How can a small helical protein grip a surface made largely of loops, where greasy side chains lie among exposed backbone groups and charges? This is the problem posed by a site on the bacterial acyl-coenzyme A thioesterase THEM4. All structures and binding effects below are computed, and none is measured.

Target sequence: MTVPEEHELTFPDIGCFGCSLTRPDGLRIRFRRRGDLVVSEHAIPGAYHGPPGIAHGGIVATLFDEISCAAAAWVFQSFVITGELMVRYLRPVPVETLLYWEARVTSNAHEQYLVIEATVEHNGEQLARSTSKIFRRGPAVLAP

Starting binder, a 63-residue minibinder: NPEEELRLMMYAIQYQMVVHFGKQPGLKNDEEIMKKMSKKDRKEFKKVRRMARIYERRKRARQ

Structure prediction before any mutation:
């Protein structure tokens, strides 16, 4: 059986609230590359709830920002920065629940940025989604 | 002065990303990493590296 190649996708630890593994109060999302997708299984700590038991919408947005930047940085092989992020909240996103996050490039027509679409799902049900424009900032190691 | 410091820090982060993505078999130093860049990116990388070094020197001098 052949499966898409998967590997952990890492970045320098600069103390980012979203993905730093050394920051005690951070979200600590980790990324894996699966074919043309960036994916993560991640549970939002209960401390970051908005309504009781439900993740704060800003925390959901933070995680979409993180996975979208991870997808863009891997494609550009460079530093990136978010230019735009739009989140659509479809159903409550629970805290303390292992969720499936996924991001993909949906447009690479511009030299300076990528359009990334991402989703978060639980048991196959989409809870929220995002679209973003993520801008390249800096030199790239590998040409496309 | 805070604006300038932030700008320099952004160059330092860009340099860290290059080093990170440059961790590949057979790439031992910046010169080898630059061989994996377009001509435009090599020019930009030289500037980024220069600015990152300024940031690091200033950070150390603040001891």
């Amino acid at each position: 059986m052949t499966v898409p190649e998967e590997h952990e996708l890492t970045f320098p630890d600069i103390g980012c609230f979203g993905c730093s593994l050394t920051r005690p109060d951070g979200l600590r999302i980790r990324f894996r590359r699966r074919g043309d997708l960036v994916v993560s299984e991640h549970a939002i700590p209960g401390a970051y709830h908005g309504p009781p038991g439900i993740a704060h919408g800003g925390i959901v947005a933070t995680l979409f920002d993180e996975i979208s930047c991870a997808a863009a940085a891997w494609v550009f092989q460079s530093f990136v920065i978010t230019g735009e992020l739009m989140v659509r909240y479809l159903r409550p996103v629970p805290v303390e629940t292992l969720l499936y996050w996924e991001a993909r490039v949906t447009s690479n027509a511009h030299e300076q940025y990528l359009v990334i679409e991402a989703t978060v799902e639980h048991n196959g049900e989409q809870l929220a989604r995002s679209t973003s424009k993520i801008f390249r900032r800096g030199p790239a190691v590998l040409a496309p | 002065n805070p604006e300038e410091e932030l700008r320099l820090m952004m160059y330092a982060i860009q340099y860290q990303m290059v080093v990170h993505f440059g961790k590949q078999p057979g790439l031992k130093n910046d010169e080898e990493i630059m061989k994996k860049m377009s001509k435009k990116d090599r020019k930009e990388f030289k500037k980024v590296r220069r600015m990152a070094r300024i940031y690091e020197r200033r950070k150390r001098a603040r001891q």

Each mutant is compared with the parent sequence, the best design so far.

## Mutant 1

Problem: Determine whether the binder with Gln14Asp, Val18Leu and Asp41Glu retains, exceeds or falls short of the parent's predicted binding.

Solution: It falls far short, with no reliable pose. In the parent, Gln14 lies against target Phe79, Arg137 and Gly138, Val18 touches Pro139 and Val141, and Asp41 forms a salt bridge with Arg136. Glutamate keeps the charge, but its extra length may misplace it.

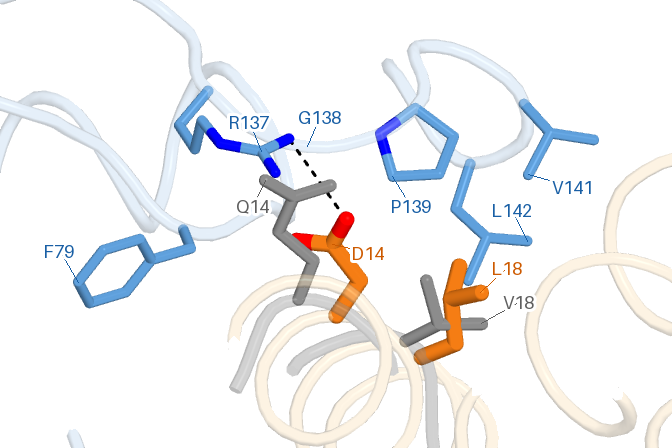
Gln14Asp and Val18Leu near target Phe79, Pro139 and Val141, with old side chains gray, new ones orange and target residues blue. Each close-up shows one of several predicted models, with close polar atoms joined by dashes; some don't hold up in repeat predictions, and the text doesn't count them.

## Mutant 2

Problem: Do Gln14Asp, Gln16Ser and His20Val make the binder stick better?

Solution: No, predicted binding is far worse, and no dependable complex emerges. In helix 1, the parent's Gln16 and His20 cover target Pro12, and His20 hydrogen-bonds to the Thr10 backbone. Valine's side chain cannot form that bond, and the shorter residues at 14 and 16 probably cover less surface.

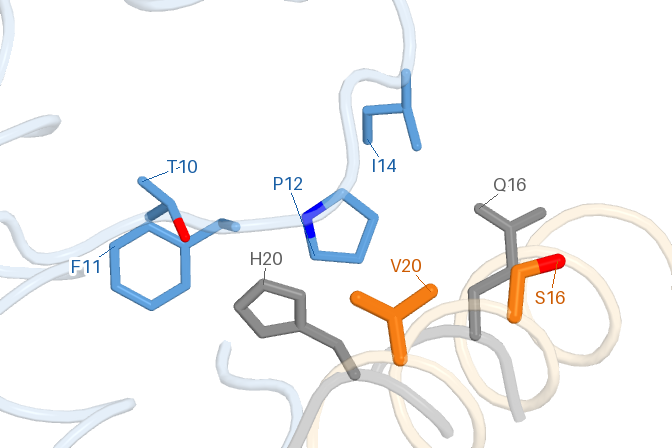
His20Val and Gln16Ser, laid onto the parent's pose, near target Thr10, Phe11 and Pro12.

## Mutant 3

Problem: Do Phe21His, Asp41Trp and Phe45Leu leave affinity intact?

Solution: No, predicted affinity drops sharply, leaving the pose uncertain. Binder Phe21 normally nestles among target Phe11, Ala73, Gln77, Ser78 and Val141, while Phe45 in helix 3 rests on Pro139. Histidine may be too polar for the first site, and tryptophan at 41 cannot form the salt bridge.

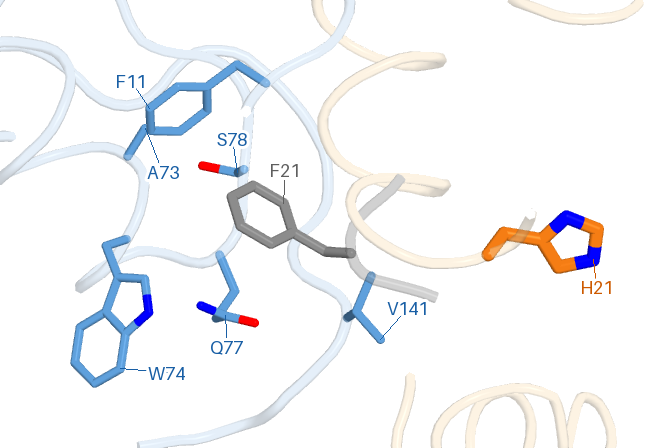
Phe21His, laid onto the parent's pose, near target Phe11, Ala73 and Gln77.

## Mutant 4

Problem: Could Gln14Met, Phe21Leu and Ile33Gln give a tighter hold?

Solution: No, the modelled hold is much looser, with no trustworthy pose. Both Phe21 and Ile33, in helix 2, touch target Val141 in the parent. A smaller residue at 21 and a polar one at 33 might uncover it, though Gln14Met could also contribute.

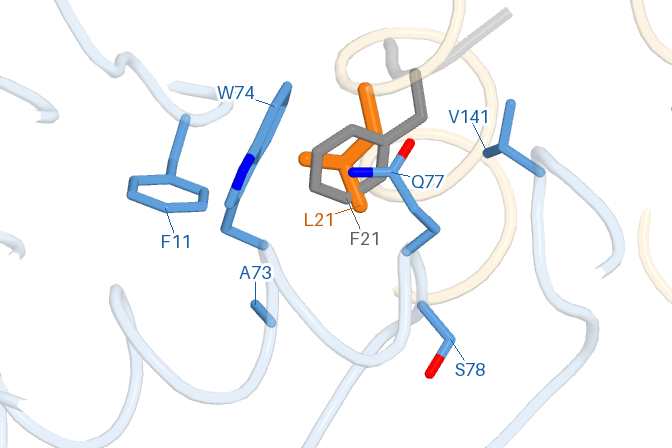
Phe21Leu near target Phe11, Ala73 and Val141.

## Mutant 5

Problem: Explain what Met10Gly, Met17Asn and Val48Ala do to binding.

Solution: They severely impair predicted binding, and no convincing pose remains. Both binder methionines lie on target Phe79, Met17 also reaches Phe11, Pro12 and Ser78, and Val48 meets Pro139. Each substitution removes nonpolar surface, and glycine may also loosen helix 1.

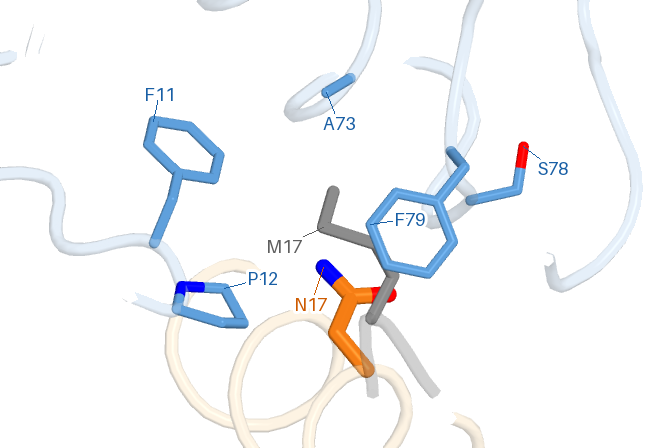
Met17Asn near target Phe11, Pro12 and Phe79.

## Mutant 6

Problem: Do His20Met, Lys36Trp and Asp41Trp undermine what the parent does well?

Solution: Yes, predicted binding suffers badly, and the placement is unreliable. The new side chains replace neither the His20 bond to target Thr10 nor the Asp41 charge. Binder Lys36 pairs backbone to backbone with target Leu142, so tryptophan would affect that bond only indirectly.

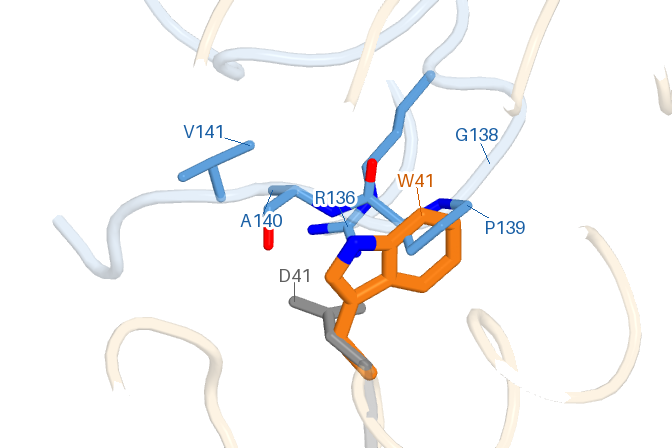
Asp41Trp, laid onto the parent's pose, near target Arg136 and Pro139.

## Mutant 7

Problem: Determine how Phe21His, Lys36Val and Asp41Asn compare with the parent in binding.

Solution: Predicted binding falls far short, without a credible pose. Asparagine resembles aspartate but offers target Arg136 no opposite charge. Histidine again adds polarity beside target Phe11, and valine may disturb the backbone pairing with Leu142.

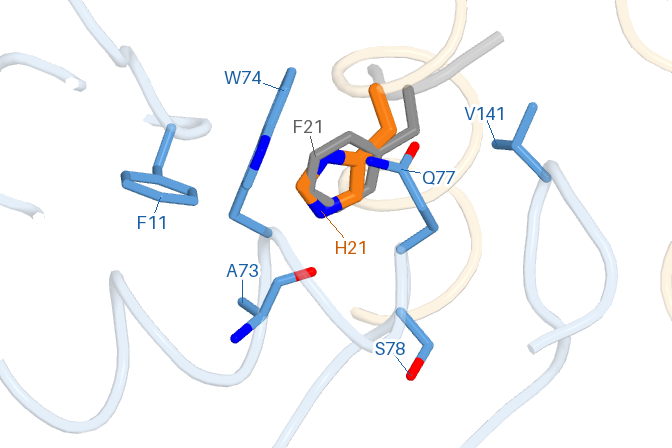
Phe21His near target Phe11, Ala73 and Ser78.

## Mutant 8

Problem: Do Lys36Trp and Asp41Val help the binder stick?

Solution: No, computed binding is much worse, and the pose is unresolved. Helix 1 is unchanged, which suggests that it needs support from the contacts with target Arg136 or Leu142. Either substitution could be responsible.

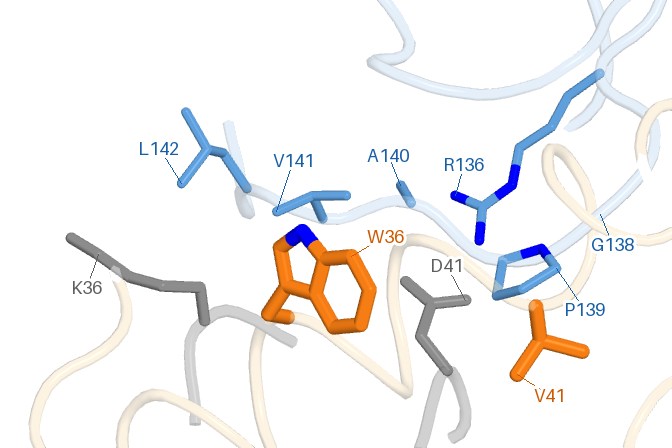
Asp41Val and Lys36Trp, laid onto the parent's pose, near target Arg136 and Leu142.

## Mutant 9

Problem: Is affinity intact after His20Arg, Phe21Gln and Gln24Tyr?

Solution: No, predicted affinity falls steeply, with no dependable pose. Binder Gln24 only grazes target Val141 and Leu142, whereas His20 and Phe21 both lie on Phe11. Long, charged arginine and polar glutamine probably replace those rings poorly.

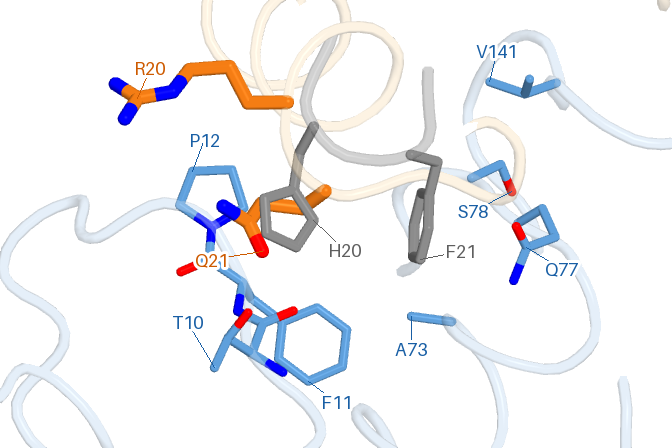
Phe21Gln and His20Arg, laid onto the parent's pose, near target Thr10, Phe11 and Ala73.

## Mutant 10

Problem: Could Phe21Leu and Pro25Arg tighten the hold?

Solution: Yes, the predicted hold is tighter, and this becomes the parent sequence. Leu21 keeps the old contacts except target Val141. Whereas Pro25 had no steady partner, Arg25 lies against Trp74 and Gln77, hydrogen-bonding to the Trp74 backbone and to Gln77.

Binder His20 and Gln24 also gain bonds to the backbone of target Phe11 and Thr10, respectively, while Ile33 slips off Val141 and Val18 moves from Pro139 to Ser78. Leu21 also appeared in mutant 4, so its value may depend on accompanying substitutions.

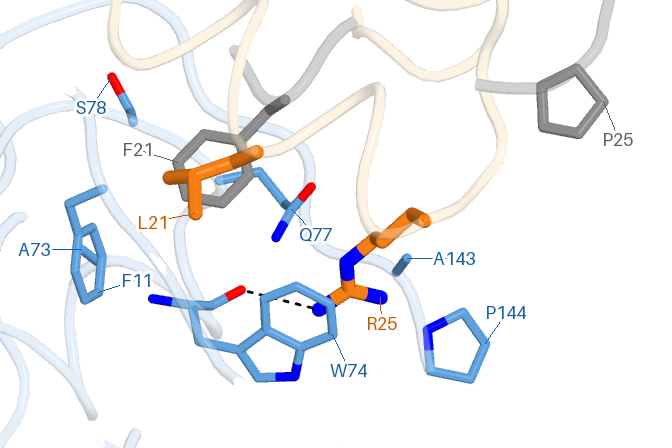
Phe21Leu and Pro25Arg near target Phe11, Trp74 and Gln77.

## Mutant 11

Problem: Explain how Arg25Pro and Glu44Arg affect binding.

Solution: They greatly impair predicted binding. Proline gives up the contacts with target Trp74 and Gln77. Arg44 in helix 3 still touches Pro139 but brings positive charge close to target Arg136. Both lost contact and repulsion plausibly contribute.

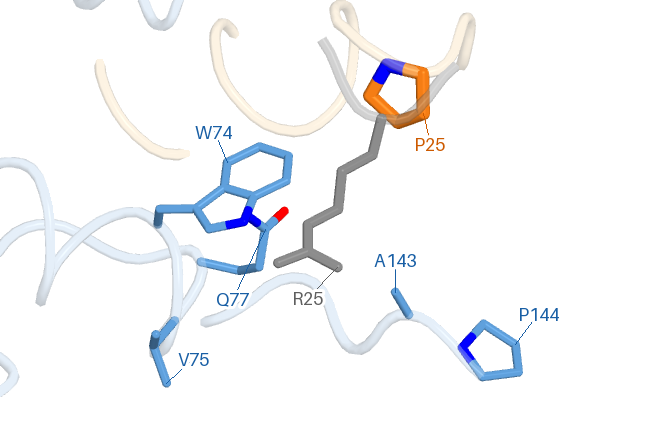
Arg25Pro near target Trp74 and Gln77.

## Mutant 12

Problem: Do Gln16Arg and Val18Ala undermine the parent's binding?

Solution: No, predicted binding roughly keeps pace, and the parent stays. Arg16 rests on target Pro12 as glutamine did, while Ala18 loses Ser78 and merely brushes Gln77 and Pro139. Binder Arg25 loses its hydrogen bonds to Trp74 and Gln77, suggesting that these particular bonds are dispensable.

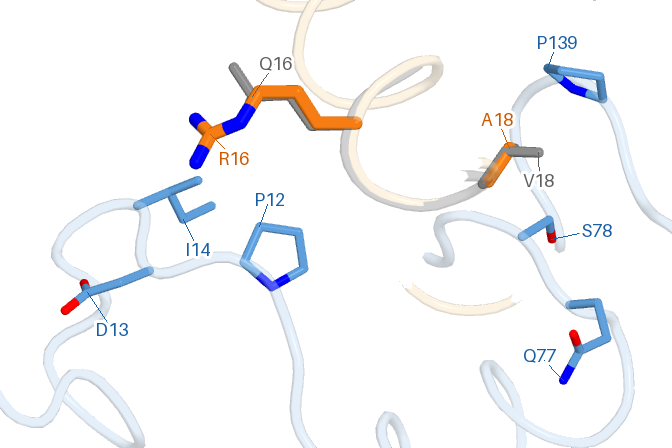
Gln16Arg and Val18Ala near target Pro12, Ser78 and Pro139.

## Mutant 13

Problem: Determine whether Leu21Pro with Arg25Val retains, exceeds or falls short of the parent's binding.

Solution: It falls far short in the prediction, with no reliable placement. Proline lacks a backbone NH and may distort helix 1 where it meets target Phe11 and Ala73. Valine has neither arginine's reach nor its hydrogen-bond donors for Trp74 and Gln77.

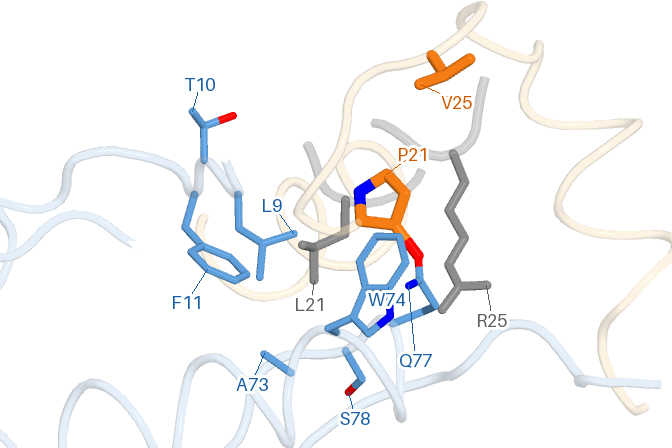
Leu21Pro and Arg25Val near target Phe11, Trp74 and Gln77.

## Mutant 14

Problem: Do Val18Phe, Ile33Leu and Asp41Val make the binder stick better?

Solution: No, predicted binding is far worse. Phe18 trades target Ser78 for Pro139, and Leu33 stays peripheral, skimming Gln77 instead of Val141. Val41 loses the Arg136 salt bridge, and binder Met37 and Phe45 leave Pro139. New Gln24 contacts with target Glu8 and Leu9 apparently cannot compensate.

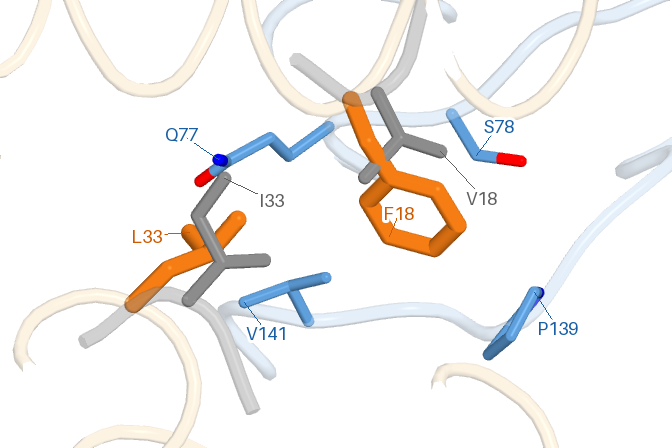
Val18Phe and Ile33Leu near target Gln77, Ser78, Pro139 and Val141.

## Mutant 15

Problem: Do Pro2Ser, Gly22Ala and Lys39Pro leave affinity intact?

Solution: Predicted affinity actually increases, and this becomes the parent sequence. Binder positions 2 and 39 make no steady target contact before or after, and Ala22 only brushes Gln77, as glycine did, and now Val141. Elsewhere, Val18 shifts from target Ser78 to Pro139 and Ala140, and Arg25 gains a bond to the Leu142 backbone.

The substituted residues' own contacts do not explain the gain. Alanine may steady helix 1, and proline may suit the start of helix 3.

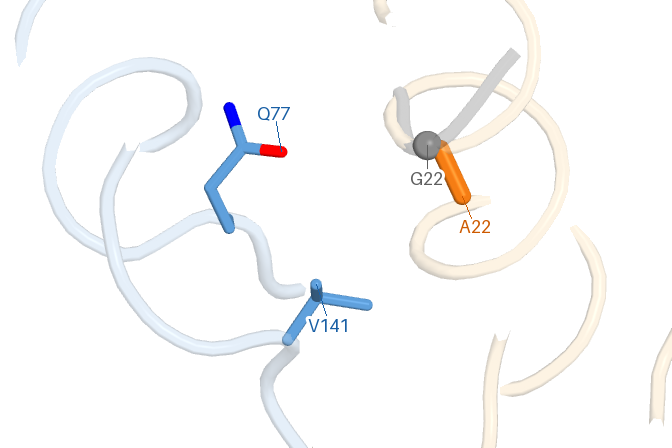
Gly22Ala near target Gln77 and Val141.

## Mutant 16

Problem: Could Leu21Tyr and Met37Leu give a tighter hold?

Solution: No, the computed hold is much looser. Tyr21 hydrogen-bonds to the target Ala73 backbone but loses Phe11, and the bonds from His20 and Gln24 to the Phe11 and Thr10 backbone disappear. In the binder's loop, Leu37 only grazes Ala140 and Val141, which methionine covered. The new bond seems poor payment for these losses.

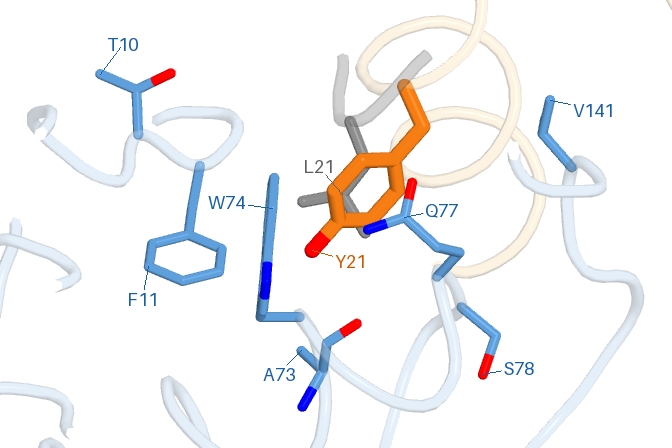
Leu21Tyr near target Phe11, Ala73 and Trp74.

## What the predictions favor

The best design is mutant 15, carrying Pro2Ser, Phe21Leu, Gly22Ala, Pro25Arg and Lys39Pro. Its modelled interface is confident, and its predicted binding far exceeds that of the start.

Final sequence: NSEEELRLMMYAIQYQMVVHLAKQRGLKNDEEIMKKMSPKDRKEFKKVRRMARIYERRKRARQ

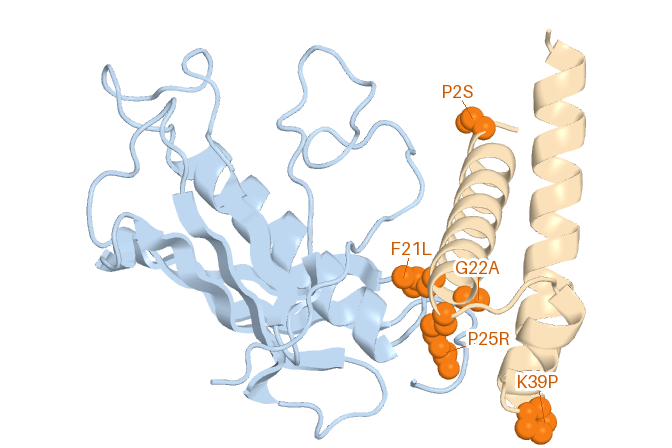
The final complex, with the target pale blue, the binder pale orange and side chains that differ from the start as orange spheres.

Because substitutions always came in groups, preferences at single positions are inferences. The predictions favor a nonpolar face on helix 1, with Met10, Ile13 and Met17 against target Phe79, and Leu21 against Phe11 and Ala73. Beside it, His20 and Gln24 bond to the Thr10–Phe11 backbone, and long, polar Arg25 reaches Trp74, Gln77 and Leu142.

The target's Arg136–Leu142 stretch is best met by acidic Asp41, the Lys36 backbone, and nonpolar Met37, Phe45 and Val48. Position 16 appears to accept arginine, and position 18 a small side chain. The predictions argue against polar residues or proline at 21, stripping back the methionines, replacing Asp41, and placing positive charge near target Arg136.